Substitutions in a minibinder directed at a peptidase M15C domain

The surface that the binder covers on its target, a peptidase M15C domain-containing protein from Acidobacteriota, is made of helical segments and loops. It combines hydrophobic side chains, acidic side chains and exposed backbone. The binder is a 76-residue minibinder. All structures and binding outcomes described here are computational predictions, and none has been measured.

Target sequence: MSQSLGADAVAPTRVITPPHGLDQIVTTFGNIFDYIREDHTLDPEWQAEALQQVPLPFALPLSWDRSRTVQRISCHKLLAQTCADIFLRIQSAGLQGQTTSFGGCFAFRPQRTGAKLSTHAWGIALDLNPESNAQGTAGNMNPRVVAIFKEVGFAWGGEWQGSKRDPMHFQFCTGY

Starting binder sequence: MRLGDMTDEEIEELAARRFEEYVRKYPELARELPSLDPRAAFRALAAELLPDKSSWRLRLAAFILLIELFEARRRR

Predicted starting complex, target first:
Amino acid sequence: MSQSLGADAVAPTRVITPPHGLDQIVTTFGNIFDYIREDHTLDPEWQAEALQQVPLPFALPLSWDRSRTVQRISCHKLLAQTCADIFLRIQSAGLQGQTTSFGGCFAFRPQRTGAKLSTHAWGIALDLNPESNAQGTAGNMNPRVVAIFKEVGFAWGGEWQGSKRDPMHFQFCTGY
Amino acid sequence: MRLGDMTDEEIEELAARRFEEYVRKYPELARELPSLDPRAAFRALAAELLPDKSSWRLRLAAFILLIELFEARRRR
Repeated sequence: MSQSLGADAVAPTRVITPPHGLDQIVTTFGNIFDYIREDHTLDPEWQAEALQQVPLPFALPLSWDRSRTVQRISCHKLLAQTCADIFLRIQSAGLQGQTTSFGGCFAFRPQRTGAKLSTHAWGIALDLNPESNAQGTAGNMNPRVVAIFKEVGFAWGGEWQGSKRDPMHFQFCTGY
Repeated sequence: MRLGDMTDEEIEELAARRFEEYVRKYPELARELPSLDPRAAFRALAAELLPDKSSWRLRLAAFILLIELFEARRRR
């Protein structure tokens, strides 16, 4: 029984609503801070409890090692179906060529331009095509790919202002 | 030990120790603090950095993480 029986098959309801702000992120996706150890490492139980491997319908080169590809990503378990649906829609629209590399989903690290923990630490963010979509630039993310992400509730970092603009980045939250 | 396995008092004591270490390591930043009492200073910084009505436990954990991330950034 690899898929949720009945939850999606009988009457798929609304996708979960993207949380707004850190308190709602923690309530919705889990309090990762409880899993941080005194030495500032992350207890691997966080990944075991919060994340799920999601098969992709096509392989993506890794942005940090283009000789390697992945056909599974690790994302928050509550977004597993949403993430699978995104890549199925990309494939169905013939947009695979607009997703040139995978920049990550789960990563326990700070944000590049702040003191906050990255939303990647909850596995609720995806980076695509970082080679041409650097933070602080307009990038070249395909608008139809952006639309697919937004239709399922992701916010797009390409709409952020100034040095925070991050066209590679999509996240399932606001106000963070 | 995970922060989730600690009582709120244990987490506050950990935060107080980390804050004292931070002030010793970066004395130039101490002059911007609202108080030298470590617990009061931690709560003021946590409230400034996390303006949402977060649980005390969440804010304490976030403060500890921010201190370590800040130090990591300064070393680079």

In the starting model, the binder's N-terminal loop runs along the target, with M1, L3 and G4 forming backbone hydrogen bonds to target E38, I36 and D34, respectively. Binder R2 forms a salt bridge with target D43. Binder helix 4 lays L58, A61, A62 and L65 over target F33 and continues toward the target loop around P110. Each variant is made from, and compared with, the best design so far, called the incumbent.

R73N is predicted to leave the stability of the complex about unchanged, so the starting design stays. The arginine, near the end of helix 4, hydrogen-bonds to the backbone of target R112 and G114, whereas asparagine finds no lasting partner. The binder shifts and loses hydrogen bonds elsewhere, but its W56 settles against target L22, D23 and F33, which may compensate.

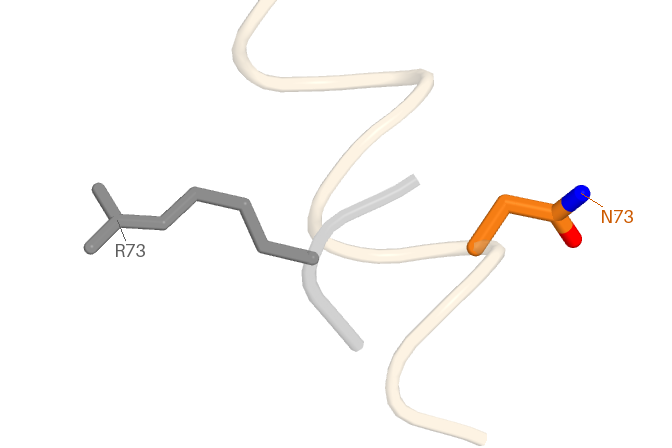
R73N is shown with the old binder laid onto the new pose, the old side chain gray and the new one orange; target residues, blue in close-ups, are too distant to be drawn here. These views use one predicted model apiece and draw its polar contacts as dashes; the discussion ignores those that don't recur across predictions.

L29A/L36S/L69F is predicted to stabilize the complex and becomes the incumbent. In helix 4, L69 touches target P110, while the larger phenylalanine also reaches R109 and L117. Binder positions 29 and 36 have no persistent target contact before or after. Broader coverage by the ring is a plausible explanation, although its contribution is not isolated.

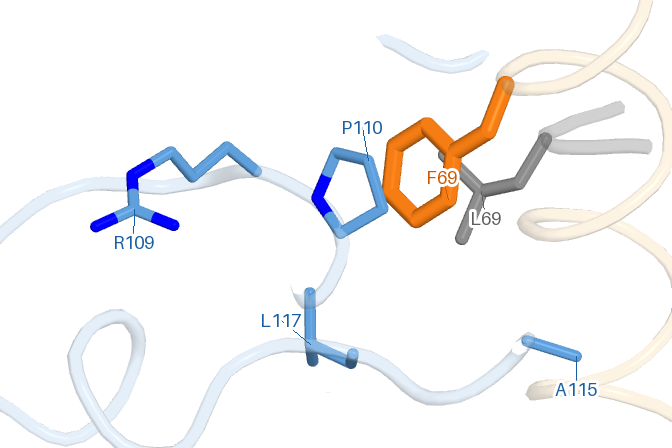
L69F is shown with target R109, P110, A115 and L117.

R18Y is predicted to destabilize the complex and is dropped. In the incumbent, this helix 1 arginine only grazes target H40. Tyrosine rests against H40 and hydrogen-bonds to the backbone of target E38, but binder M1, L58 and L65 lose packing with target E38, L22 and I36, respectively. Accommodating the ring may cost more elsewhere than it gains locally.

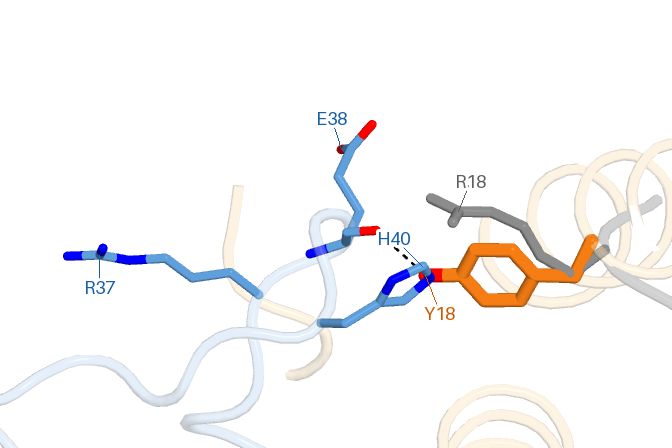
R18Y is shown with target R37, E38 and H40.

For G4R/L50M/A61I, the prediction is a large destabilization, and the incumbent stands. Originally, binder G4 pairs with the backbone of target D34, loop residue L50 touches target L22, and A61 lies on target F33. The variant cannot be placed reliably on the target. Lost glycine flexibility or crowding at F33 could be responsible, but the effects cannot be separated.

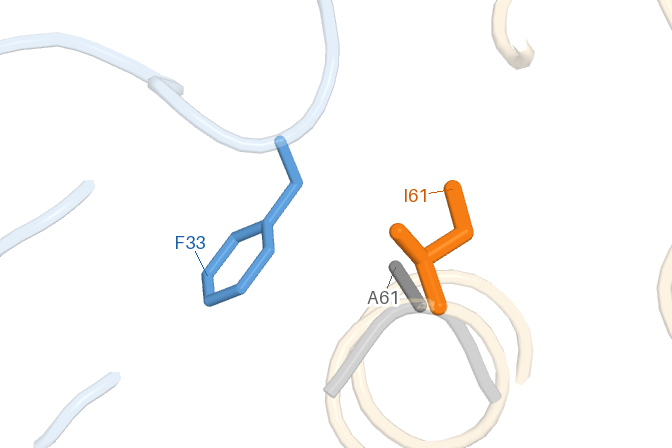
A61I is shown with target F33.

G4Y alone is predicted to destabilize the complex severely and is rejected. Where glycine supported a backbone hydrogen bond to target D34, tyrosine leaves no dependable binding arrangement. The loop may need glycine's small size or its conformational freedom, which would also make G4R a suspect in the preceding variant.

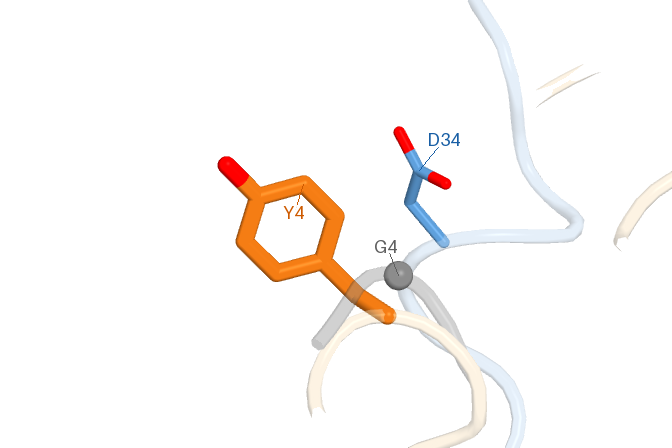
G4Y is shown with target D34.

A62V/E68Q/F69Y is predicted to destabilize the complex and is not kept. All three helix 4 positions lose steady contact: 62 with target F33, 68 with H40, and 69 with R109, P110 and L117. A branched valine or an added hydroxyl may keep the helix from seating closely, though no single substitution can be blamed.

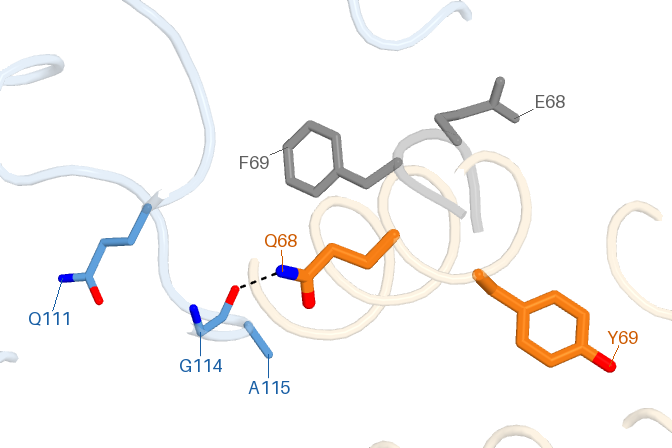
F69Y and E68Q are shown with target Q111, G114 and A115, the old binder laid onto the new pose.

With E68A, the complex is predicted to gain stability, and this variant takes over as incumbent. Glutamate both hydrogen-bonds to target H40 and packs against it, while alanine keeps only the packing. The hydrogen bond may not repay the cost of removing water from a carboxylate, and alanine also favors a helix. In the resulting model, binder R18 hydrogen-bonds to target H40 and the E38 backbone.

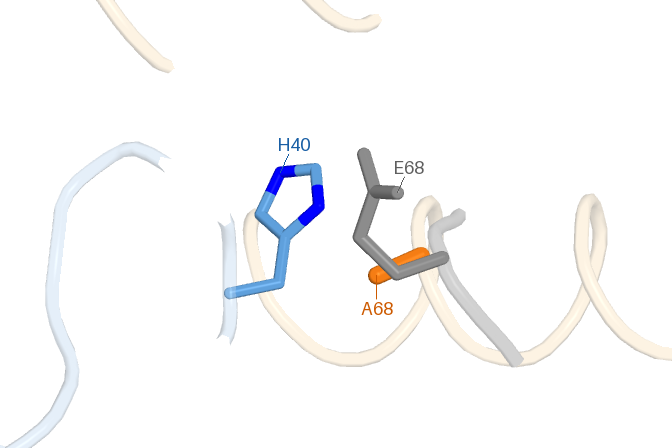
E68A is shown with target H40.

R18P/L58H/L65V is predicted to destabilize the complex strongly and is discarded. Proline gives up the arginine's bonds to target E38 and H40 and may distort helix 1. Histidine at 58 still meets target V26 and F33, but brings a polar ring to a hydrophobic surface. The shorter valine at 65 keeps target I36 and F108 while losing F33 and L117. The binder also shifts, and any of these changes could contribute.

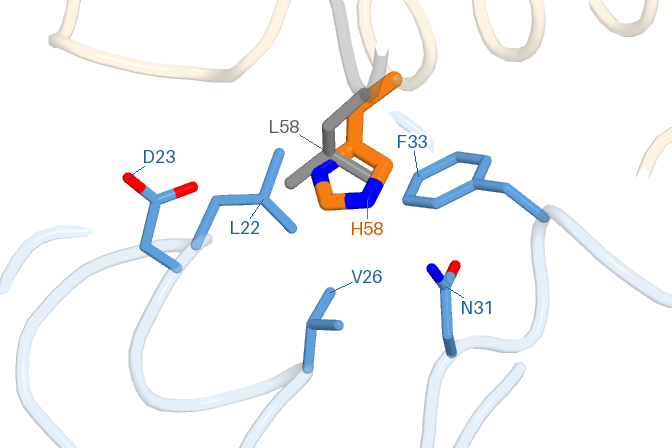
L58H is shown with target L22, D23, V26, N31 and F33.

A less stable complex is predicted for R18Y/L50Y/K53R, leaving the incumbent in place. Binder Y18 keeps the hydrogen bond to the target E38 backbone but loses H40. Binder Y50 retains target L22 and adds packing with K116 and Y176, plus a hydrogen bond to the L117 backbone. Loop position 53 only brushes target D23 either way. The added contacts do not secure a net gain, perhaps because of R18Y, which was unfavorable alone in an earlier incumbent.

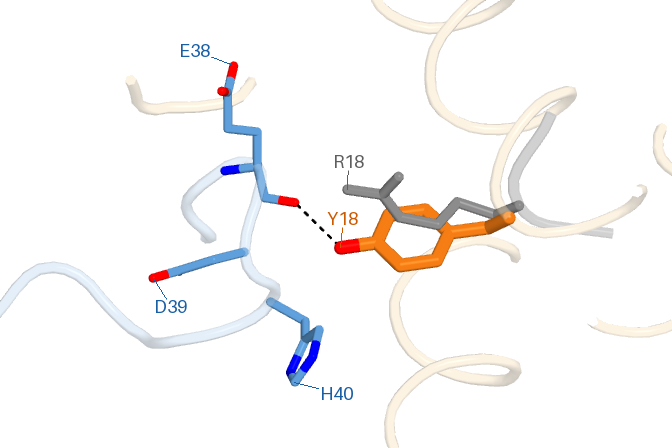
R18Y is shown with target E38, D39 and H40.

A61F is predicted to destabilize the complex and is set aside. Both side chains lie against target F33, while binder L3 gains and M6 loses contact with target E38. These contacts do not clearly explain the result, although space between helix 4 and F33 may be limited.

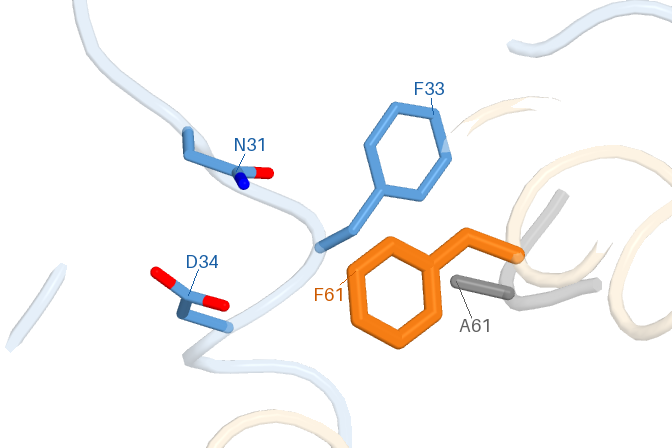
A61F is shown with target N31, F33 and D34.

R73L makes little difference to predicted stability, so arginine is retained. Its hydrogen bonds, now to the backbone of target Q111 and G114, disappear, and leucine forms no regular contact in their place. Together with R73N, this suggests that these peripheral bonds add little, perhaps because water satisfies the same groups.

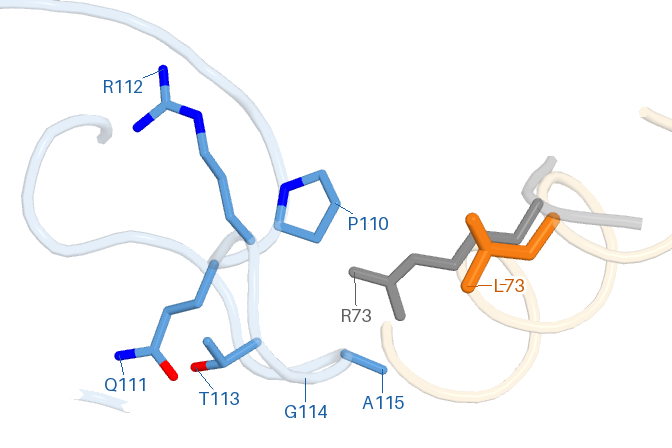
R73L is shown with target P110, Q111, R112, T113, G114 and A115.

R2Y is predicted to destabilize the complex greatly and is not carried forward. The arginine lies against target Y35 and forms a salt bridge with D43, whereas the variant has no well-defined placement. Tyrosine offers packing surface but no positive charge, suggesting that charge pairing helps anchor the N-terminal loop.

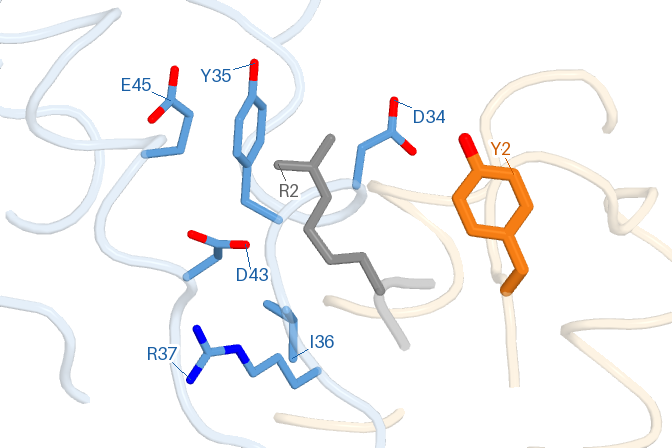
R2Y is shown with target D34, Y35, I36, R37, D43 and E45, the variant laid onto the earlier design's pose.

G4N lowers the predicted stability of the complex, and glycine stays. Asparagine touches target D34, but the backbone hydrogen bond is lost. As with tyrosine, though less drastically, a side chain here appears to disturb the close approach of the two backbones.

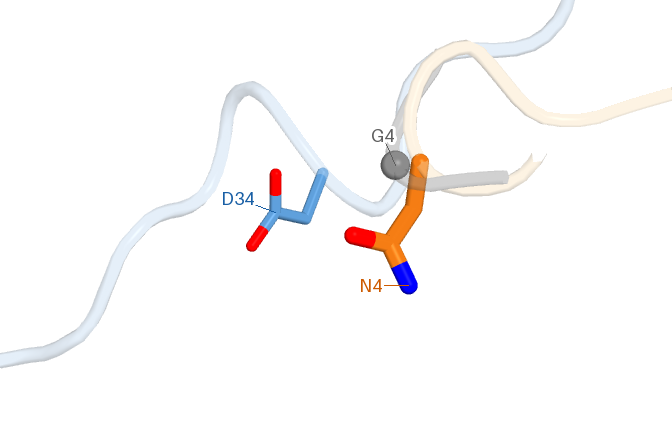
G4N is shown with target D34.

F70L is predicted to stabilize the complex and gives a new incumbent. Either side chain at this helix 4 position contacts target A115, so the local contact does not explain the gain. Elsewhere, binder R59 gains packing with target L22 and a salt bridge with D23, while binder L50 leaves L22. The smaller leucine may let the helix settle more favorably.

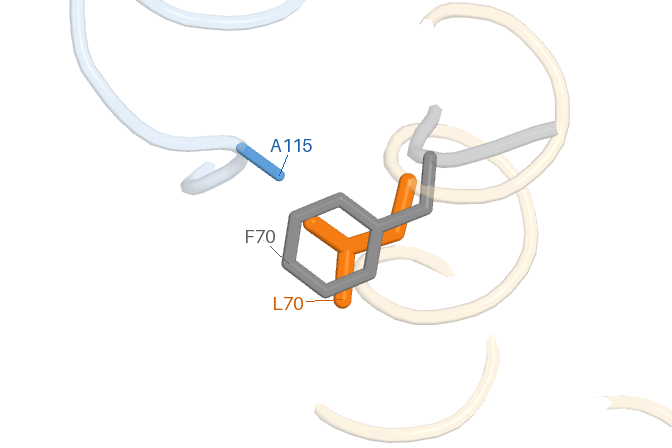
F70L is shown with target A115.

R2G/G4D/F69Q is predicted to destabilize the complex sharply, and the incumbent holds. No reliable bound structure emerges. The substitutions remove the arginine paired with target D43 and E45, put an acid where glycine met target D34, and exchange the ring covering target R109, P110, A115 and L117 for a polar amide. Their shares are unknown, but the result agrees with the single substitutions at binder positions 2 and 4.

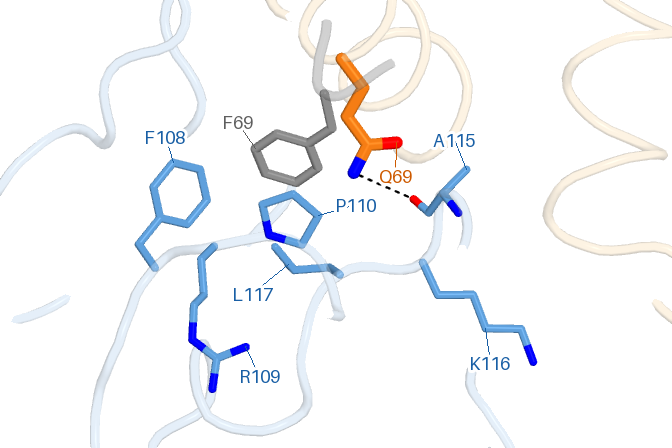
F69Q is shown with target F108, R109, P110, A115, K116 and L117.

The best design overall carries L29A/L36S/E68A/L69F/F70L. Its interface is modelled with confidence, and its complex is predicted to be far more stable than that of the starting design.

Final binder sequence: MRLGDMTDEEIEELAARRFEEYVRKYPEAARELPSSDPRAAFRALAAELLPDKSSWRLRLAAFILLIAFLEARRRR

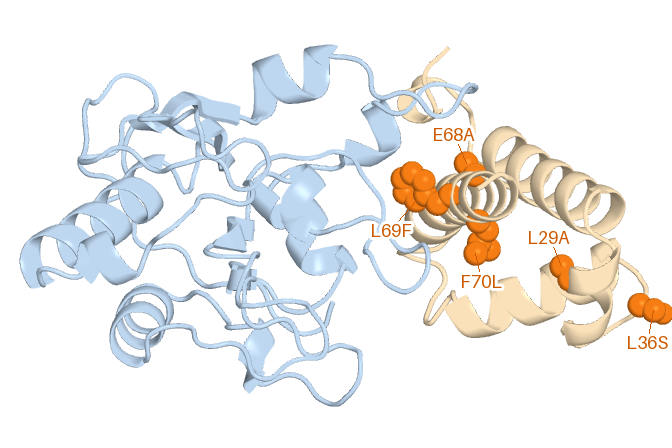
The whole final complex is shown with the target pale blue, the binder pale orange and the side chains that differ from the start as orange spheres.

Against this target, the predictions favor a binder that combines a backbone-paired loop with a hydrophobic helix face. In the loop, they favor backbone hydrogen bonds from positions 1, 3 and 4, arginine at 2 facing target D43 and E45, and glycine at 4. Nearby, arginine is preferred to tyrosine at binder position 18. On helix 4, the favored design has leucines at 58 and 65 and small alanines at 61 and 62 around target F33, alanine at 68 against H40, phenylalanine at 69 over P110 and L117, and leucine at 70 beside A115. The preferences at 58, 62, 65 and 69 are less certain because they rest on combined substitutions, and position 73 tolerates both replacements tried. The predictions argue against losing the charge at 2, adding a side chain at 4, adding bulk at 61 and, more tentatively, placing polar groups on the hydrophobic face.